The starting design was a nanobody modelled against a Colicin D immunity protein domain-containing protein from the Chryseobacterium group. All structures and binding verdicts here came from computation, not experiment.

Target sequence: MNITRRELINICNRFLDDKISKEEIIHFATSVMFDDEDKYECEDEIVEEILAQWDNVHTQSKINTNSIKLLRNALLKMEL

Starting nanobody: QVQLVESGGGSVQAGGSLRLSCAASGYKLRRATIGWFRQAPGKEREGVAALNTRDGTTYYADSVKGRFTVSLDNAKNTVYLQMNSLKPEDTALYYCAATSRRYAPYDDPEEYSYWGQGTQVTVSA

Co-folded model of the target and the binder:
């Protein structure tokens, strides 16, 4: 599965709607970046950087409502 | 969840060689930067070398350039630190560390999320 900017927008929206937790976002990011079954592709360098920040213990504070809203809006502008 | 395990440490005379290994249990290192750090007693932890597993780019501290080589064996999911021409000042506890950040500096431990417990390297005169 290739993880695109649209998939990250979906994840951001689900977080903002309380459908997924911060811990689920972190787990997803770790699973993509350290995938042992080759389930995920991540070709977009911006997507890769976002996932790496979600996976990093020193930047996981950016998984909050205000920051995710700003990120989602920035990703939407790139897709338009 | 990502667990790093170092091995290959030991005692050696000056001028000798050792090869350290760093393996990840249950995860692949294909989208990672792997750093080697060391800490001697009473000193701060310092960066030694790094490998970007995505493209094979390597970085070395000036103190080890030409003596140490970092490499990846994709089939074994293992990063190696080959240490040649060892000096007494290389005596330290050696750690491997990992981050999924593409552009992590070799000399900044704050950029690395996952750490091993370390393996001791002792170089006698």
């Amino acid at each position: 599965m290739n993880i695109t900017r649209r998939e990250l927008i979906n994840i951001c929206n689900r977080f903002l709607d309380d459908k997924i937790s911060k811990e689920e976002i972190i787990h997803f990011a770790t699973s993509v970046m350290f995938d042992d079954e080759d389930k995920y592709e991540c070709e977009d360098e911006i997507v890769e950087e976002i996932l790496a920040q979600w996976d990093n213990v020193h930047t996981q504070s950016k998984i909050n409502t205000n920051s995710i809203k700003l990120l989602r809006n920035a990703l939407l502008k790139m897709e338009l | 969840q990502v667990q790093l395990v170092e091995s290959g440490g030991g005692s050696v005379q000056a001028g000798g060689s050792l090869r350290l290994s760093c393996a990840a249990s249950g995860y692949k290192l294909r989208r990672a930067t792997i750093g080697w750090f060391r800490q001697a007693p009473g000193k701060e932890r310092e960066g030694v070398a790094a490998l970007n597993t995505r493209d094979g780019t390597t970085y070395y501290a000036d103190s080890v350039k030409g003596r140490f080589t970092v490499s990846l064996d994709n089939a074994k999911n293992t990063v190696y630190l080959q240490m040649n021409s060892l000096k007494p000042e290389d005596t330290a506890l050696y750690y491997c560390a990992a981050t999924s950040r593409r552009y992590a500096p070799y000399d900044d431990p704050e950029e690395y999320s996952y750490w091993g417990q370390g393996t001791q390297v002792t170089v006698s005169a």

Numbering runs sequentially along each chain and follows no antibody scheme. The nanobody surrounded target Phe34 with Val2 from its framework, Tyr27 from CDR1, and Ser100 and Tyr114 from CDR3. The last two also hydrogen-bonded to target Asp55.

Nearby, the binder's basic residues formed salt bridges with the target's acidic ones: Lys28 with Asp38, Arg30 with Asp35 and Asp38, Arg54 and Arg102 with Glu48, and Arg101 with Glu49. The later part of CDR3 hydrogen-bonded along the target loop from Asn56 to His58. Each trial mutated the best design so far, called the parent sequence.

## Trial 1

The predicted effect of p.Lys28Ala in CDR1 with p.Arg101Leu in CDR3 was positive. Ala28 gave up the salt bridge to target Asp38 but kept the backbone hydrogen bond to Phe34. Leu101 lost the bridge to target Glu49, stayed against Ala52 and added packing on Asn56. Neither bridge appeared essential, and leucine may have suited these uncharged neighbours, although the mutations were not tested separately. Both were carried forward.

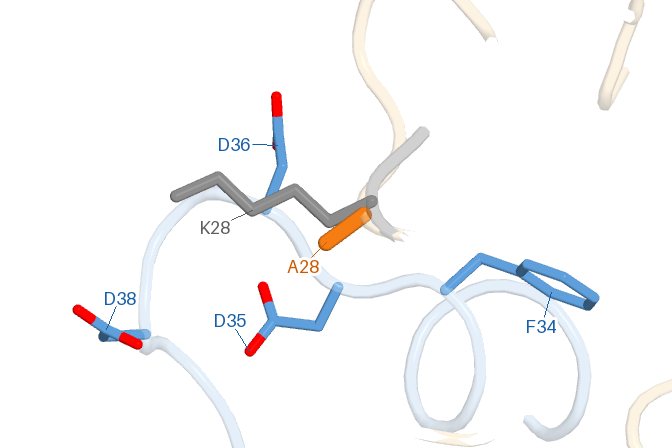
The p.Lys28Ala site, with the old side chain gray, the new one orange, and target Phe34, Asp35, Asp36 and Asp38 blue. Throughout, dashed lines are the polar contacts of just the one model drawn; the discussion ignores those that don't recur across predictions.

## Trial 2

Combining p.Arg31Asn in CDR1 with p.Leu101Trp and p.Glu111Leu in CDR3 sent computed binding sharply down. No reliable binding arrangement emerged. In the parent sequence, Arg31 had hydrogen-bonded to the target backbone at Val32 and Tyr40, while Leu101 and the backbone of Glu111 met target Asn56. Asparagine may have been too short, or tryptophan too bulky.

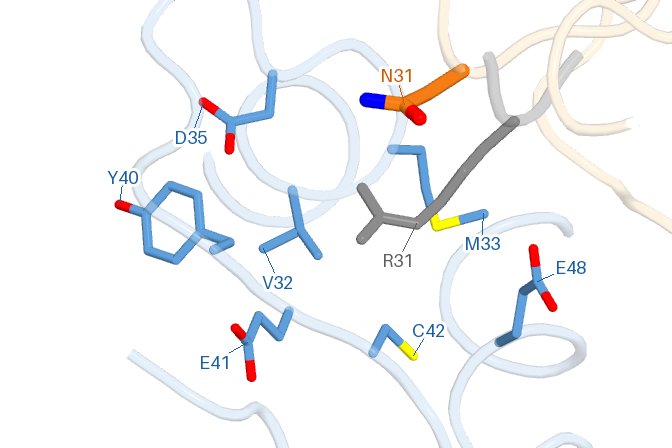
Binder p.Arg31Asn among target residues including Val32, Met33 and Tyr40.

## Trial 3

On its own, p.Thr99Ile in CDR3 ranked far lower than the parent sequence. Thr99 had only grazed target Phe34 and Asn56, yet the mutant could not be placed with confidence. Such faint contacts did not explain so large a loss.

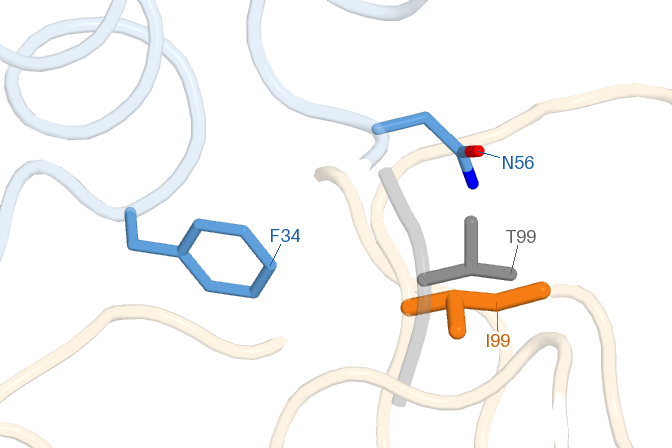
Binder p.Thr99Ile beside target Phe34 and Asn56.

## Trial 4

Together, p.Gly26Arg in CDR1 and p.Arg102Lys and p.Tyr114Ser in CDR3 were predicted to diminish binding greatly. The complex became uncertain. Gly26 had scarcely met target Asp36, whereas Arg102 had paired with target Glu48, and Tyr114 had lain against target Phe34 and Asp55. Serine retains a hydroxyl but lacks tyrosine's ring and reach, which was one plausible cause.

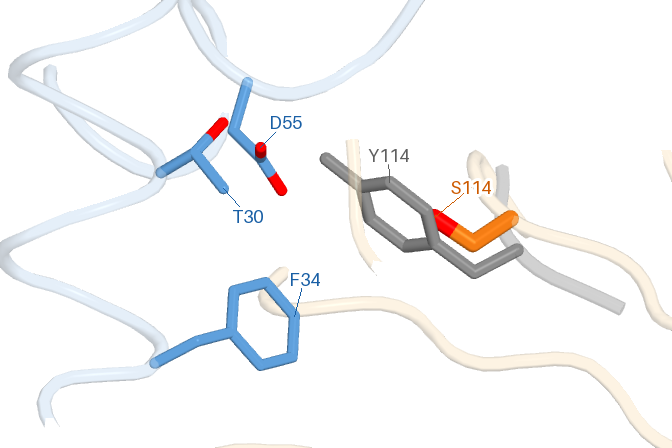
Binder p.Tyr114Ser with target Thr30, Phe34 and Asp55.

## Trial 5

The CDR2 mutation p.Arg54Lys was far inferior by the score. Arg54 had both packed against and salt-bridged target Glu48, and the lysine variant had no dependable placement. Since both residues are positive, arginine's longer reach or flat, hydrogen-bonding guanidinium group probably mattered.

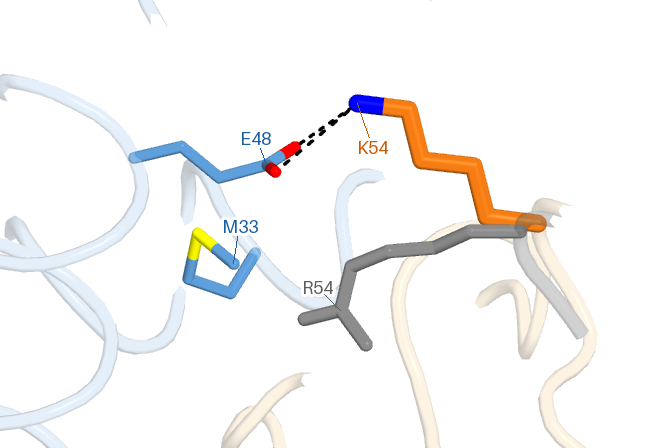
Binder p.Arg54Lys near target Met33 and Glu48.

## Trial 6

With p.Tyr27Asn and p.Ala28Pro in CDR1, computed binding went down. Asn27 still touched target Phe34, and Pro28 rested against target Asp35 and Asp36, but its backbone hydrogen bond to Phe34 was gone. Proline has no amide hydrogen to donate, which may explain the loss. A restored bond from binder Arg30 to the backbone of target Tyr40 evidently did not compensate.

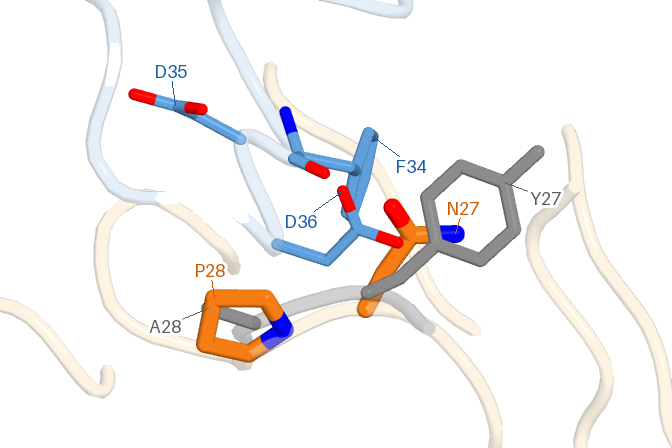
Binder p.Ala28Pro and p.Tyr27Asn alongside target Phe34, Asp35 and Asp36.

## Trial 7

The set of p.Arg30Phe in CDR1 and p.Leu101Pro and p.Tyr114Trp in CDR3 had a strongly negative predicted effect. No trustworthy complex remained to inspect. Phenylalanine could not reproduce Arg30's salt bridges to target Asp35 and Asp38, proline may have distorted CDR3, and tryptophan lacked the tyrosine hydroxyl suited to target Asp55. Any of these could have contributed.

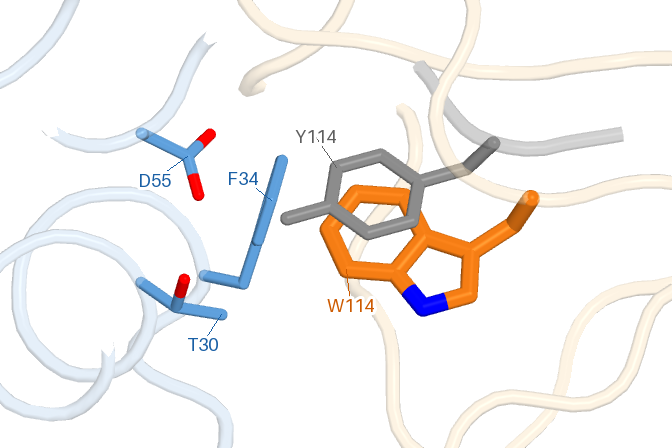
Binder p.Tyr114Trp beside target Thr30, Phe34 and Asp55.

## Trial 8

A CDR3 variant carrying p.Ser100His and p.Ser113Ala ranked much lower. Its position on the target was unresolved. Ser100 had nestled among target Met33, Phe34 and Ala52 while bonding to Asp55, a space possibly too tight for histidine. Alanine also removed the hydroxyl of Ser113, which had bonded to the backbone of target Val57.

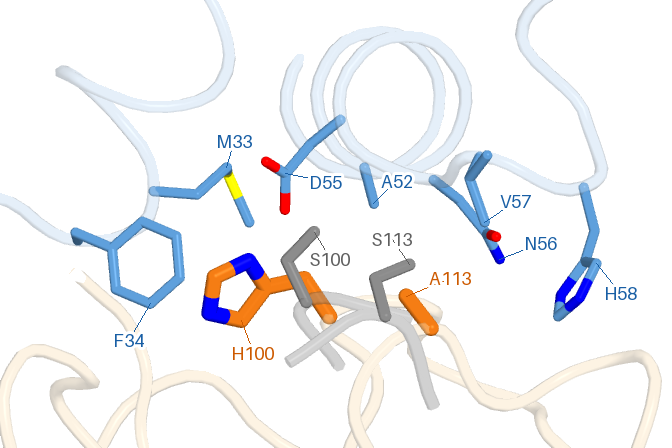
Binder p.Ser100His and p.Ser113Ala with target residues including Met33, Phe34, Asp55 and Val57.

## Trial 9

Computed binding went down steeply with p.Gly26Tyr in CDR1 and p.Tyr114Val in CDR3. The prediction settled on no convincing arrangement. Valine could offer neither Tyr114's aromatic surface to target Phe34 nor its hydrogen bond to Asp55. Replacing the binder's flexible Gly26 might also have strained CDR1.

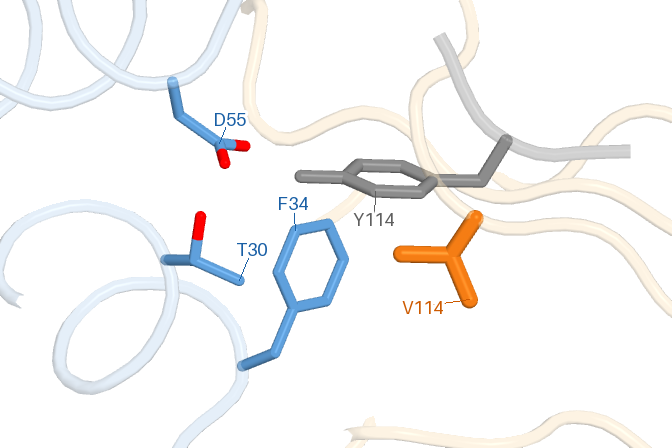
Binder p.Tyr114Val near target Thr30, Phe34 and Asp55.

## Trial 10

Introducing p.Arg54His in CDR2 with p.Thr99Asn and p.Arg102Lys in CDR3 made the design far inferior by the score. It could not be positioned reliably. Both arginines that had bridged to target Glu48 were replaced, suggesting disrupted pairing there, although the change at the binder's sensitive position 99 could also have been responsible.

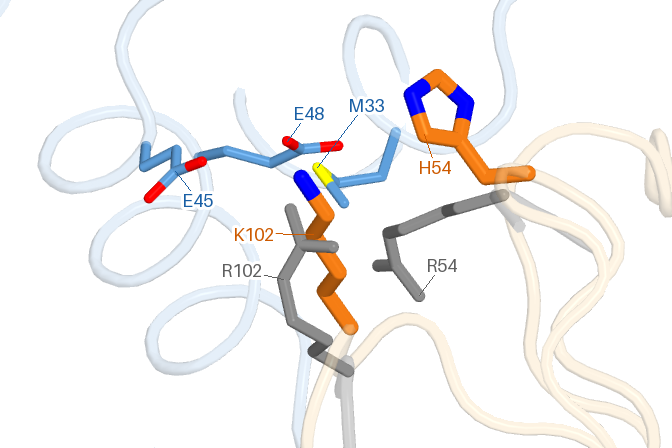
Binder p.Arg102Lys and p.Arg54His with target Met33, Glu45 and Glu48.

## Trial 11

The combination of p.Tyr27Gly in CDR1 with p.Thr99Val and p.Ser100Thr in CDR3 was predicted to boost binding. Thr100 preserved serine's packing and its hydrogen bond to target Asp55, and its extra methyl group may have filled the space beside Met33, Phe34 and Ala52. Gly27 largely withdrew from target Phe34, and Val99 only brushed target Asn56.

Elsewhere, binder Arg102 gained packing on target Glu45, and the backbone of binder Tyr112 bonded to target His58. Losses included binder Arg30's bridge to target Asp35. No single mutation could be credited, and all three entered the parent sequence.

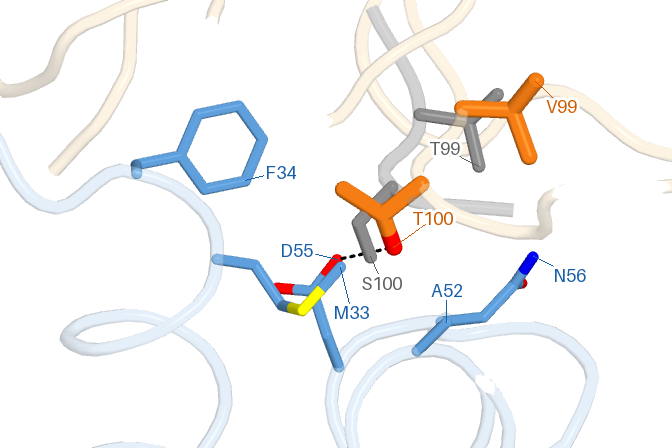
Binder p.Ser100Thr and p.Thr99Val amid target Met33, Phe34, Ala52, Asp55 and Asn56.

## Trial 12

Adding p.Leu29Met in CDR1 with p.Tyr103Asn and p.Ser113Asp in CDR3 gave a design that ranked lower. Met29 and Asn103 made no lasting target contact, so Tyr103's hydrogen bond to target Glu45 disappeared. Asp113 gained hydrogen bonds to target Asn56 and Val57 but brought its negative charge close to Asp55. Repulsion may have helped outweigh those gains.

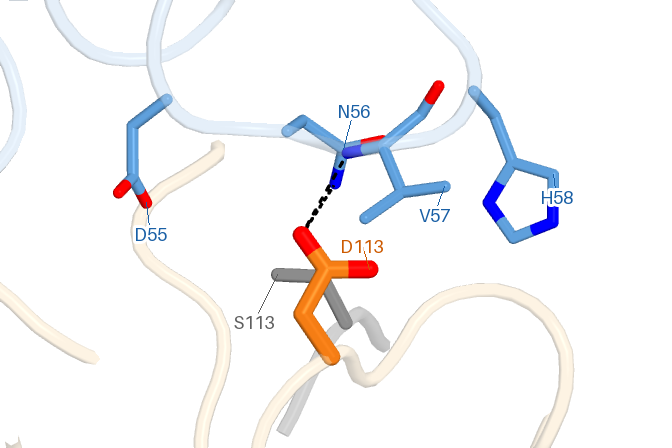
Binder p.Ser113Asp beside target Asp55, Asn56, Val57 and His58.

## Trial 13

For p.Val99Glu alone in CDR3, the predicted effect was negative. Glu99 packed against and hydrogen-bonded to target Asn56, while binder Tyr112 lost its backbone bond to target His58. Bringing another carboxylate toward an acidic surface probably cost more than the new contacts returned.

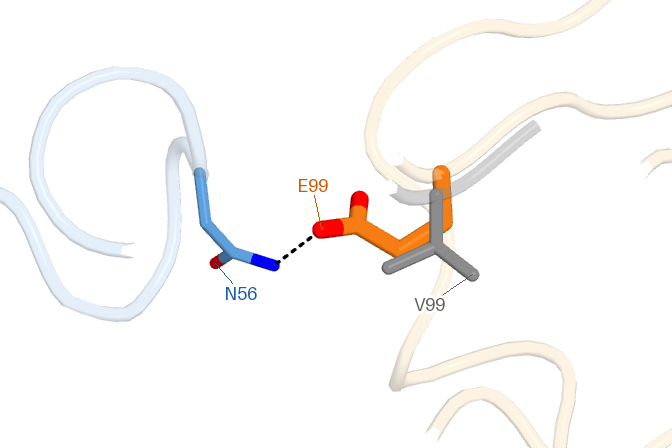
Binder p.Val99Glu next to target Asn56.

## Trial 14

Repeated in the updated parent sequence, p.Arg54Lys was predicted to diminish binding. This time the complex held, and Lys54 kept the salt bridge to target Glu48. Binder Arg31 also bridged to that glutamate, while binder Arg102 lost its packing on target Glu45. The penalty was milder than before, but again suggested that charge alone could not replace arginine.

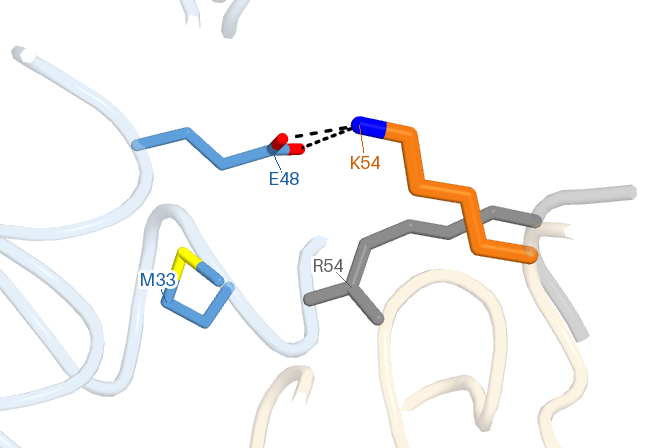
Binder p.Arg54Lys with target Met33 and Glu48.

## Trial 15

A design with p.Leu29Val in CDR1, p.Arg54Pro in CDR2 and p.Thr100Ser in CDR3 ranked far lower. Val29 leaned on target Phe34, and Ser100 retained threonine's contacts, but Pro54 no longer engaged the target. Losing its bridge to target Glu48 seemed the likeliest cause, though CDR3 also shed contacts with target Glu45, Gln53 and Asn56.

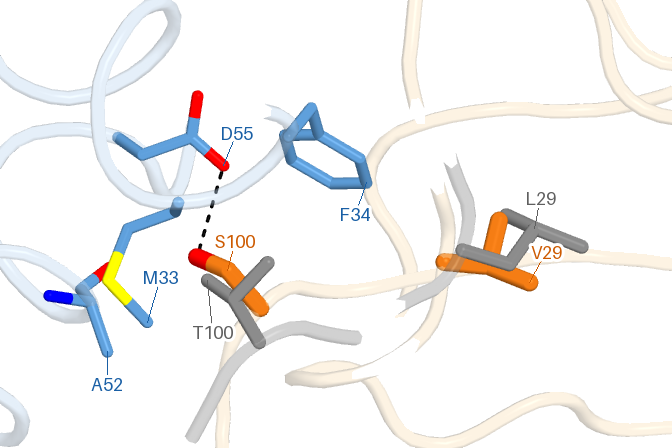
Binder p.Thr100Ser and p.Leu29Val near target Met33, Phe34, Ala52 and Asp55.

## Trial 16

The single CDR3 mutation p.Glu111Ser was superior by the score. Ser111 kept the backbone hydrogen bond to target Asn56. Meanwhile, binder Leu101 gained packing on that asparagine, and binder Ser113 bonded to the backbone of target Val57. Removing a negative charge that formed no salt bridge to the target may have let the loop settle against the acidic surface. The mutation was kept.

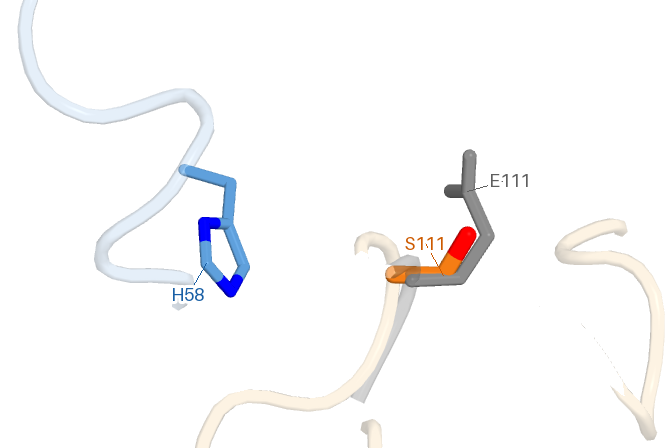
Binder p.Glu111Ser beside target His58.

## Trial 17

Computed binding went far down when p.Thr100Ile, p.Ser113Arg and p.Tyr114Leu were combined in CDR3. The variant's placement was doubtful. Thr100 and Tyr114 had both hydrogen-bonded to target Asp55, and their nonpolar replacements could have left that charge unsatisfied. Arg113 might also have crowded target Asn56 and Val57.

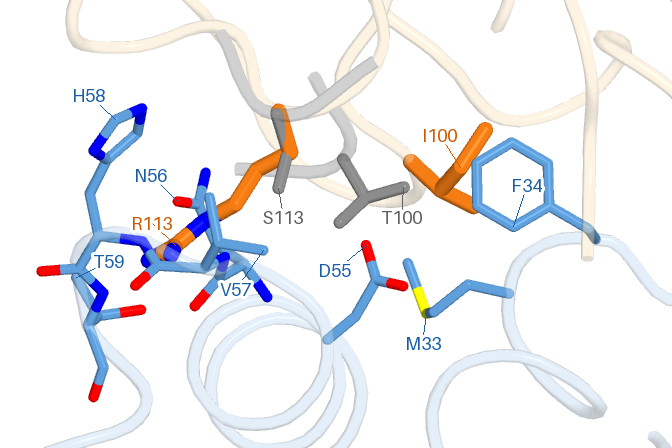
Binder p.Ser113Arg and p.Thr100Ile, overlaid on the parent sequence's pose, with target residues including Phe34, Asp55, Asn56 and Val57.

## Trial 18

By itself, p.Arg102Asn in CDR3 had a large negative predicted effect. Arg102 had packed on target Glu45, bridged to Glu48 and used its backbone to bond with Glu49. Asn102 held no steady contact, and binder Ser111 and Ser113 lost their bonds to the target loop. A long, positive side chain here apparently helped anchor much of CDR3.

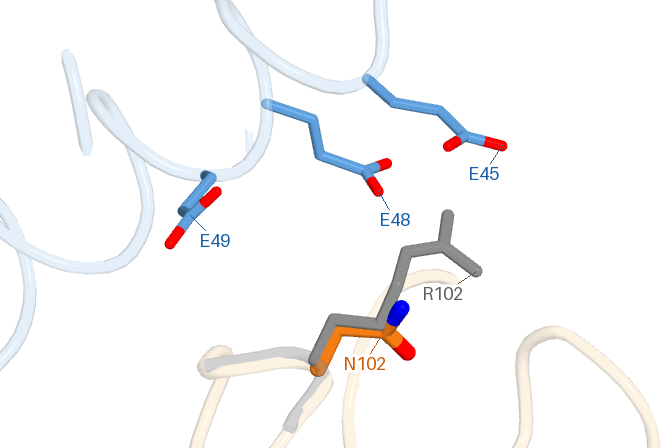
Binder p.Arg102Asn with target Glu45, Glu48 and Glu49.

## The final design and the target's preferences

The best design came from trial 16 and ranked far higher than the start, with a confidently predicted interface. It carried p.Tyr27Gly, p.Lys28Ala, p.Thr99Val, p.Ser100Thr, p.Arg101Leu and p.Glu111Ser.

Final sequence: QVQLVESGGGSVQAGGSLRLSCAASGGALRRATIGWFRQAPGKEREGVAALNTRDGTTYYADSVKGRFTVSLDNAKNTVYLQMNSLKPEDTALYYCAAVTLRYAPYDDPESYSYWGQGTQVTVSA

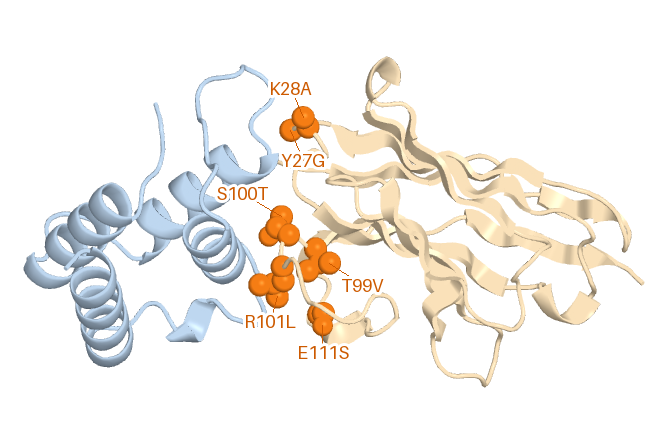
The whole final complex, with the target pale blue, the binder pale orange and side chains that differ from the start as orange spheres.

The predictions favored arginine at binder positions 54 and 102, facing target Glu48, and single mutations supported both. Around target Phe34 and Asp55, they favored side chains that combined packing with hydrogen bonding: a small hydroxyl-bearing residue at binder position 100 and tyrosine at 114, although these were only ever changed alongside other positions.

In the supporting positions, the favored binder had compact valine at 99, nonpolar leucine at 101, and neutral serines at 111 and 113 along the target's Asn56 to His58 loop. Its CDR1 kept Arg30 for target Asp38, Arg31 for the backbone of target Val32, and an alanine at 28 whose backbone could bond to target Phe34.

The predictions argued against acidic residues at binder positions 99, 111 and 113, isoleucine at 99, and shorter replacements for the arginines facing target Glu48. Less directly, they disfavored proline at binder position 28, bulk at 100 and loss of the tyrosine at 114.